# Side chains at a minibinder interface

The starting design was a helical minibinder of 69 residues, set against a mostly helical patch on an NAD(P)-binding domain-containing protein from Nocardiopsaceae.

Target sequence: MPKINTMGEDLRAERVIATTGATGAVGGKVAAQLARLGLAQRLIVRDLNRAPELPKSSAVLAAYEDPAAFGRAVRGAEVLFLVAADHAENREELHRAVIDAAVAEGVRHIVYLSFLNASAAATCVLGREHYATEEYLRTTGVVYTFLRPSLYLDLLPEWIGEDGTIRGPAGEGTVAWVSRDDVADVAAAVLRAPEEHVNRIYNVTGPEAVSLGQTATRLSTLTGRTIVYVPQTPEEAIDFLSSQGLTAREIAERVSACTAIAAGELSTANRTVLRLTGHPARSLEGYLRKNPSALSHAPLFSGSGSALGPR

Starting design: PPDPTEGIPASDLPPEERAARVARKFLRRMAAAGDDPATVDKATFDLFGKALPASTLRETLKEYIGVTV

In silico complex, binder last:
Amino acid sequence: MPKINTMGEDLRAERVIATTGATGAVGGKVAAQLARLGLAQRLIVRDLNRAPELPKSSAVLAAYEDPAAFGRAVRGAEVLFLVAADHAENREELHRAVIDAAVAEGVRHIVYLSFLNASAAATCVLGREHYATEEYLRTTGVVYTFLRPSLYLDLLPEWIGEDGTIRGPAGEGTVAWVSRDDVADVAAAVLRAPEEHVNRIYNVTGPEAVSLGQTATRLSTLTGRTIVYVPQTPEEAIDFLSSQGLTAREIAERVSACTAIAAGELSTANRTVLRLTGHPARSLEGYLRKNPSALSHAPLFSGSGSALGPR
Amino acid sequence: PPDPTEGIPASDLPPEERAARVARKFLRRMAAAGDDPATVDKATFDLFGKALPASTLRETLKEYIGVTV
């Protein structure tokens, strides 16, 4: 029995994972998790000085704007973890070019970080744009796995103003917030055993869909901070966010995410994190336990117990 | 110059004019910030395309942003 050949060829042909986004919020967590699992990876970075130093890893300089360099960077990798390009008007063209370059260099499987309910008709801008990349990947014949996370728990500090308000046109719609850590754990589970995830689409959500009002109430109770939801019309939200100095792109993303919530497009809650990783998805409470000072900029809740302050 | 609807409460404006006022304010701020014209164009249609006719959006964009096209 050729045990060495089966195990040795699998081990000798050890799968090299090309990881994009290693300096970013989710991609960095994925790279760290792959290293903890003892997996070899090639970190595709725009700046070698920012590349994390991880066991069994090497960093390669490539930008999506240079598909030839990207292709050389992924040569020899069997699996590519692909995150979207940042803030580019030609994002879809960049994605097509780097996908083509990767496939031409022999990448057989692309695990793409997409967005919940990606579709051509999605209310959220991200949903439409990620769907375009998903559809392109389907045309290439490459094996794909789409990870479609919900909105991240990690966005909450940015959504909560210094006055303790979450403002937006979400009405009473619900969203199953998911932690970036959990999404990274799912990505790592897929990348560790990609043959188990051929042409699969995973909606990756937190444990419970909640409204922004429920979110605000729960966060207030858990932190002792005053956090409230201020519903807005879409027009009020656009005007407010423009006054805060956000870019046109940022405003479109934020407003359309809220109106997607209002439309019920993000209301799915499932157990994909548990099924793929063996642990339950982190709750709002779990997020705050790991990030105890995340909301310290919101005003302290007053009214129950002592009005005497520190005495 | 001030917006032609300045001083009118939003609740007193027809829905299309409310959206148009917001679009004009949005575009004035984007022009002052120097945001990329192609990005502003796409965002404007994403934000206002259901509330305003495409011809209105194109005219407003040309006034505030698209003069550089």

Every structure and binding outcome here came from prediction, and none was measured.

The binder's first helix lay along target residues Glu235 to Ser243 and reached across to target Ala248 and Ile251. A loop passed the backbone of target Ala248 and led into the second helix, which met target Ile238, Ala252 and Val255 as well as a separate stretch bearing Val125, Arg128 and Glu129. Each mutant carried one edit to the binder and was compared with the baseline, the best design up to that point.

## The two contact helices

The Ala38Ile edit enlarged a residue in the binder's second helix that had only grazed target Glu89. The change was predicted to hurt binding severely. The mutant could not be placed reliably on the target, so its contacts were unknown. A bulky, β-branched side chain may have fitted poorly so near the start of the helix.

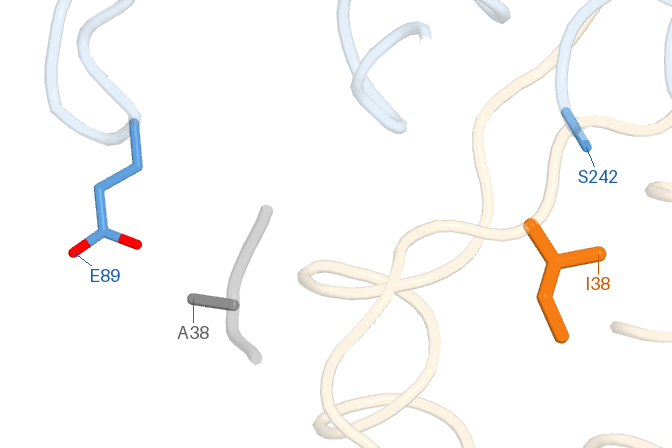
Ala38Ile overlaid on the baseline pose near target Glu89 and Ser242, with the old side chain gray, the new one orange and target residues blue. Each close-up shows one of several predicted models, with close polar atoms joined by dashes; only those that persist from model to model count as bonds in the text.

Leu47Arg put a charge where the second helix had rested a leucine against target Ile238, Ala252 and Val255. In silico, it lowered affinity for the target sharply. No dependable binding arrangement emerged. Those three target side chains were nonpolar, and probably could not repay the cost of stripping water from arginine.

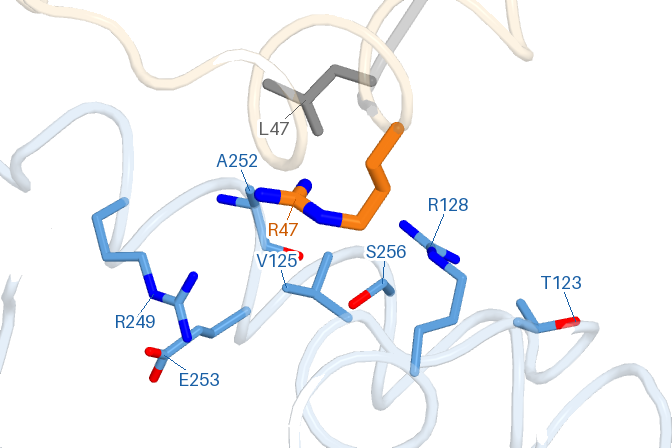
Leu47Arg overlaid on the baseline pose, with target residues including Val125, Arg128, Ala252 and Glu253.

Arg29Asn shortened a first-helix residue that had formed a salt bridge with target Asp239, hydrogen-bonded to its backbone and leaned on target Ser242 and Ser243. Relative to the baseline, it seemed to disfavor complex formation in the prediction. Asparagine hydrogen-bonded to Asp239 and Ser242 and still touched the latter, but the binder shifted. Binder Val22 and Leu47 lost contact with target Ile238, and binder Asp46 lost its salbridge partner, target Arg128. Short, neutral hydrogen bonds apparently could not replace arginine's reach and charge.

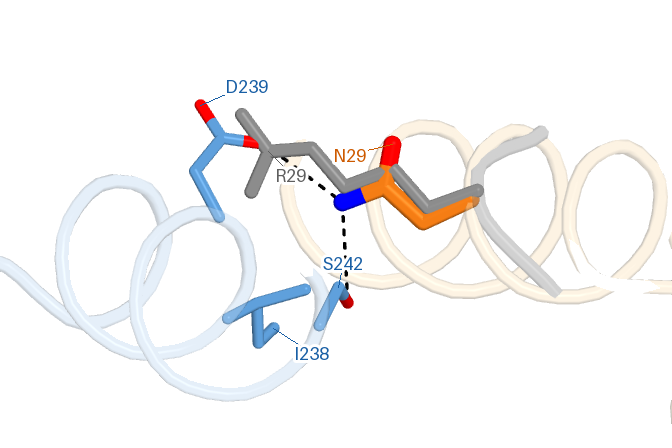
Arg29Asn beside target Ile238, Asp239 and Ser242, with the baseline binder overlaid on the new pose.

One position along, Met30Val replaced a methionine that had lain against target Ala248. The change was expected to hurt binding badly. The model gave no trustworthy placement for this mutant. Valine, though also hydrophobic, was shorter and less suited to a helix, so length and flexibility probably mattered here.

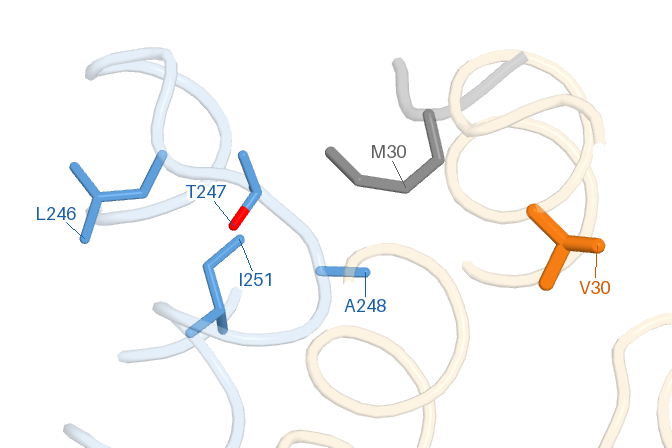
Met30Val overlaid on the baseline pose near target Leu246, Thr247, Ala248 and Ile251.

Leu47Tyr offered an aromatic ring to the leucine's partners, target Ile238, Ala252 and Val255. Computed affinity for the target fell steeply. As with arginine, the position of the binder became uncertain. Together the two mutants suggested that this patch suited a compact aliphatic side chain and had little room for a larger one with a polar tip.

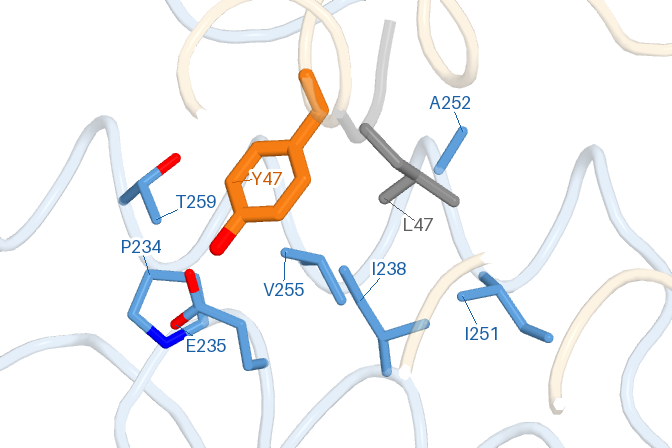
Leu47Tyr overlaid on the baseline pose, with target residues including Ile238, Ile251, Ala252 and Val255.

Phe26Thr removed a first-helix ring that had nestled among target Ile238, Ala248 and Ile251. Against the baseline, it appeared to strongly disfavor the modelled complex. No convincing bound structure was found. Threonine was probably too small and polar to cover the hydrophobic surface that the ring had spanned.

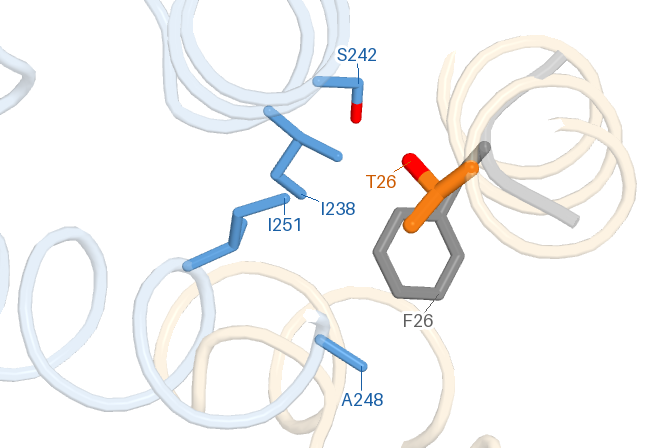
Phe26Thr overlaid on the baseline pose near target Ile238, Ser242, Ala248 and Ile251.

## Around target Thr247 and Ala248

Asp35Glu lengthened a binder loop residue that had hydrogen-bonded to the backbone of target Ala248. The change was predicted to help binding. Glutamate kept that bond and also lay against target Thr247, while binder Arg29 gained a hydrogen bond to target Ser242. The extra methylene plausibly let the carboxylate reach the backbone more comfortably. This mutant became the baseline.

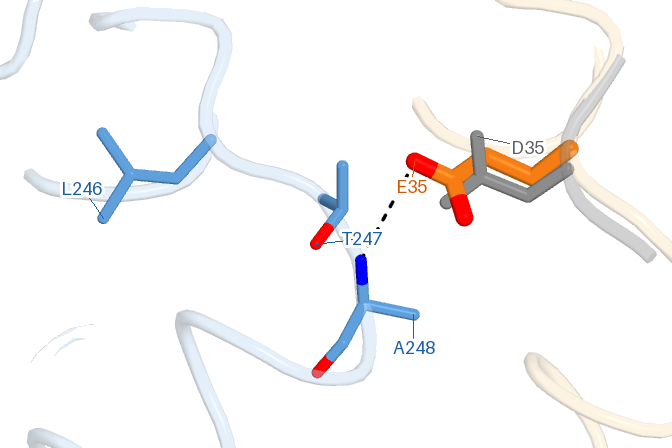
Asp35Glu beside target Leu246, Thr247 and Ala248.

Glu35Ile then exchanged that glutamate, with its contacts to target Thr247 and Ala248, for a branched hydrocarbon. In silico, affinity dropped far below that of the baseline. The complex could not be modelled with confidence. Unlike either acid, isoleucine had no side-chain atom to accept a backbone hydrogen bond, which may have been the cause. Glu35 stayed.

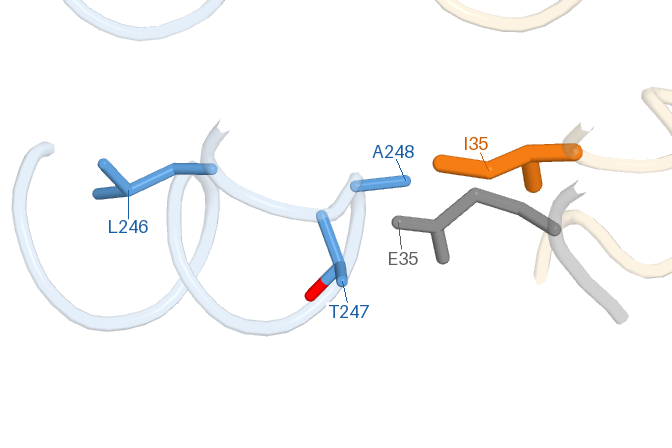
Glu35Ile with target Leu246, Thr247 and Ala248.

Met30Gln put a polar side chain of similar length where methionine had touched target Ala248. Relative to the baseline, it seemed to disfavor the predicted complex. Glutamine kept the contact and added a hydrogen bond to the Ala248 backbone. Binder Glu35 also settled against Ala248, but binder Arg29 lost its hydrogen bond to target Ser242. Taken with valine, this suggested a preference for a side chain both long and nonpolar, and an added hydrogen bond was no guarantee of improvement.

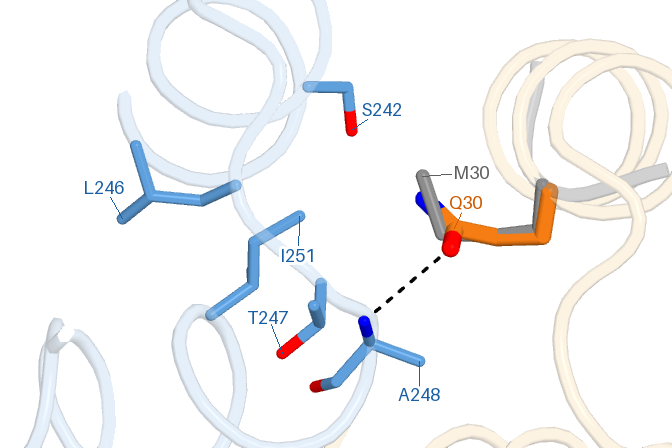
Met30Gln among target Ser242, Leu246, Thr247, Ala248 and Ile251.

Ala43Gln enlarged a second-helix residue that had also rested on target Ala248. The change was computed to hurt binding. Glutamine reached target Arg249 and Ala252 as well as Ala248, so it touched more of the surface. Crowding, or partial burial of its amide, probably outweighed the wider contact.

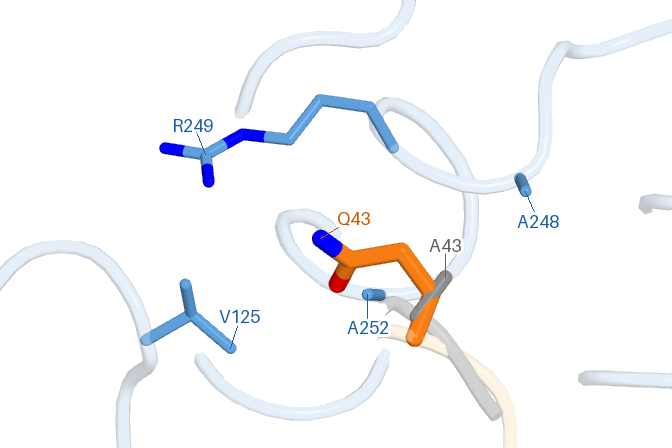
Ala43Gln near target Val125, Ala248, Arg249 and Ala252.

## The first helix and the margins of the interface

Lys25Arg swapped one positive residue for another where the first helix had formed a salt bridge with target Asp239. In silico, it raised affinity for the target. Arginine preserved the bridge and also pressed against Asp239, although that extra contact came and went between models for both residues. Its flat guanidinium group may simply have paired better with the carboxylate. The edit joined Glu35 in the baseline.

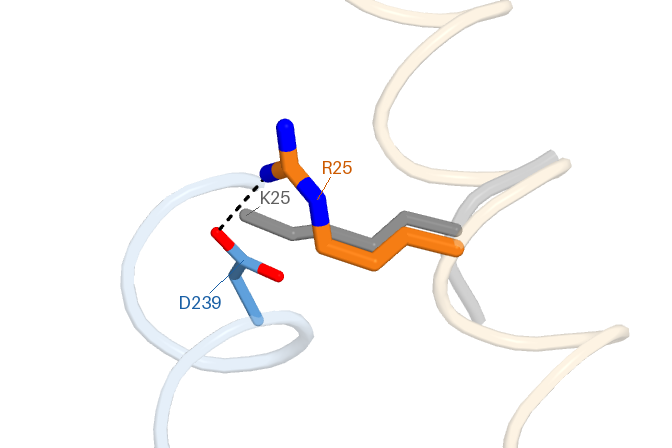
Lys25Arg beside target Asp239.

Ala33Pro altered a residue late in the first helix that had made no lasting contact with the target. Compared with the baseline, it seemed to heavily disfavor complex formation in the model. Proline made no lasting contact either, but binder Glu35 came away from target Thr247, while binder Met30 gained contact with target Ile251. With its constrained ring and missing amide hydrogen, proline probably distorted the helix end and the adjoining loop.

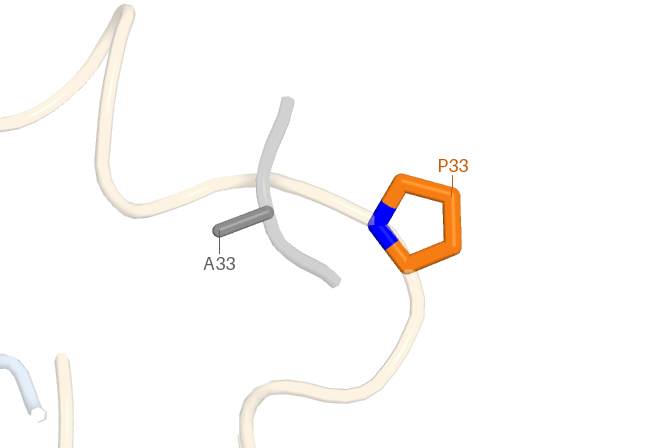
Ala33Pro, with the baseline binder overlaid on the new pose and no target residue near enough to draw.

Asp41Val removed a negative charge from a second-helix position with no consistent partner on the target. The change was predicted to help binding. Valine had no such partner either, so the contacts did not explain the result, though an effect on the binder's own fold or charge was possible. The edit was carried forward with Arg25 and Glu35.

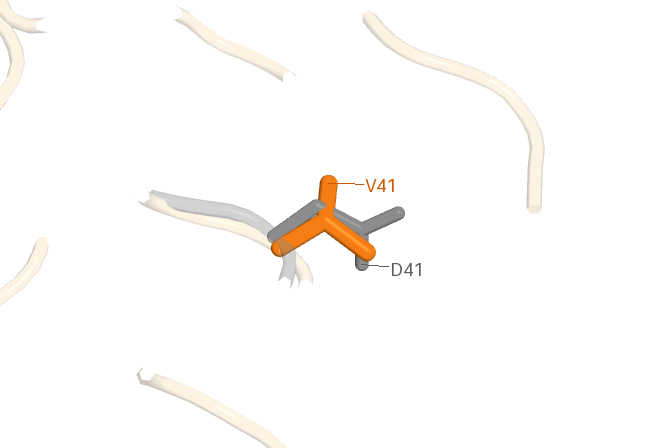
Asp41Val, with no target residue close enough to show.

Phe26Ser put a small hydroxyl side chain in place of the ring that had bridged target Ile238, Ala248 and Ile251. Modelled affinity fell greatly. Serine merely brushed target Ile238 and Ser242. This agreed with the threonine mutant and pointed to lost hydrophobic coverage as the shared cause.

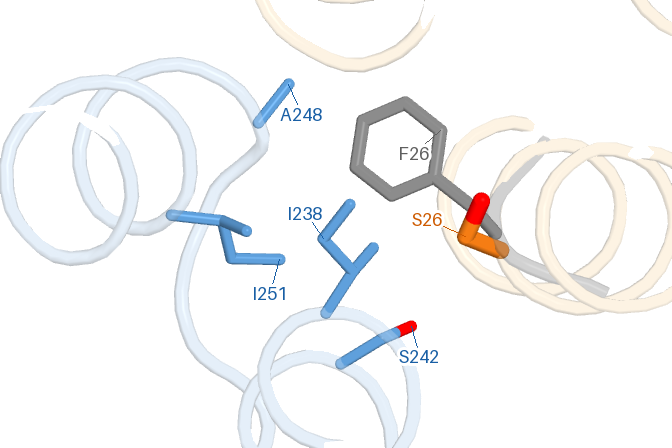
Phe26Ser near target Ile238, Ser242, Ala248 and Ile251.

Arg25Tyr replaced the arginine paired with target Asp239 by a neutral aromatic residue. Relative to the baseline, it appeared to strongly disfavor the predicted complex. Tyrosine lay against target Glu235, Ile238 and Asp239 and hydrogen-bonded to the last, but the salt bridge was gone. Binder Arg29 lost contact with target Ser243, and binder Leu47 with target Ile251, while binder Asp36 moved away from the like charge of target Glu89. Since lysine and arginine both supplied a bridge, positive charge seemed more valuable here than contact area.

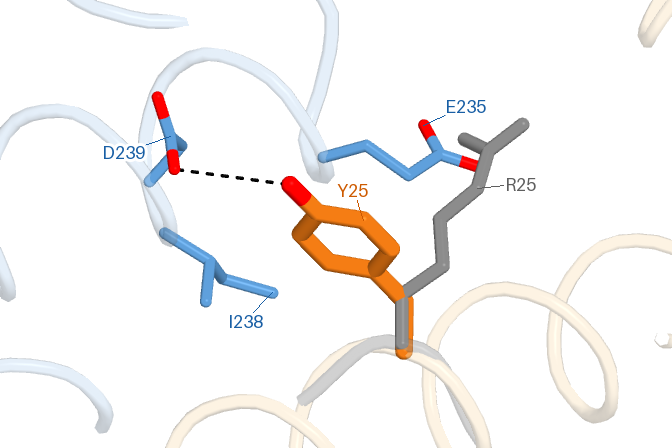
Arg25Tyr beside target Glu235, Ile238 and Asp239, with the baseline binder overlaid on the new pose.

Ile65Val trimmed a residue in the binder's third helix that had made no regular contact with the target. The change was about neutral for predicted binding. Valine also stayed clear of the interface, and the fold presumably tolerated the loss of one carbon. The baseline kept isoleucine.

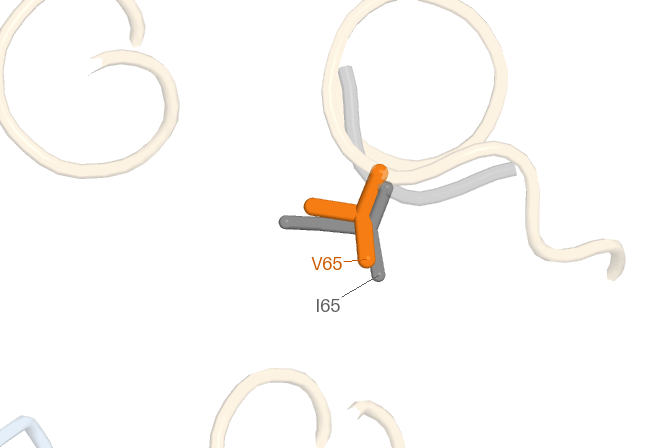
Ile65Val, with no target residue within drawing range.

## The interface as a whole

The best design combined Lys25Arg, Asp35Glu and Asp41Val. It ranked far above the starting design in predicted binding, and its interface was modelled with confidence.

Best design: PPDPTEGIPASDLPPEERAARVARRFLRRMAAAGEDPATVVKATFDLFGKALPASTLRETLKEYIGVTV

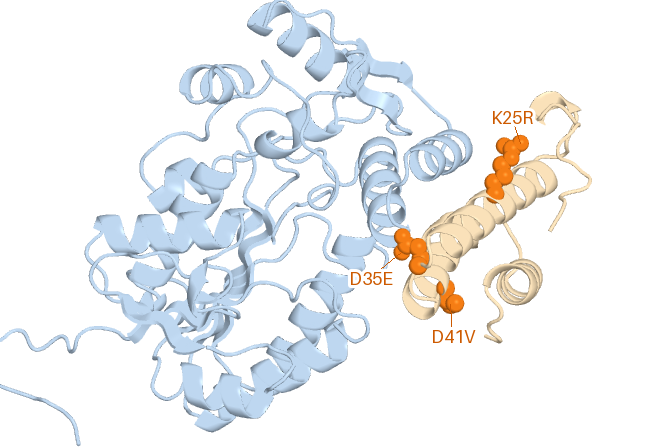
The whole final complex, with the target pale blue, the binder pale orange and side chains that differ from the start as orange spheres.

The predictions favored a hydrophobic center over target Ile238, Ala248, Ile251, Ala252 and Val255. On the binder, that meant an aromatic Phe26, a long nonpolar Met30, a small Ala43 and an aliphatic Leu47. Around it they favored long positive side chains at binder positions 25 and 29, facing target Asp239, and glutamate at position 35, beside target Thr247. Valine was preferred to aspartate at position 41 without any steady target contact. Binder Val22 and Phe48 added packing, and binder Lys42 and Asp46 formed salt bridges with target Glu129 and Arg128 respectively, but these four were never varied.

The predictions disfavored small polar residues at binder position 26, larger polar-tipped ones at 43 and 47, valine or glutamine at 30, and the neutral replacements tried at 25, 29 and 35. They also weighed against proline at 33 and isoleucine at 38, on either side of the loop. Overall, they favored side chains whose size and charge matched the local surface over those that merely touched more of it.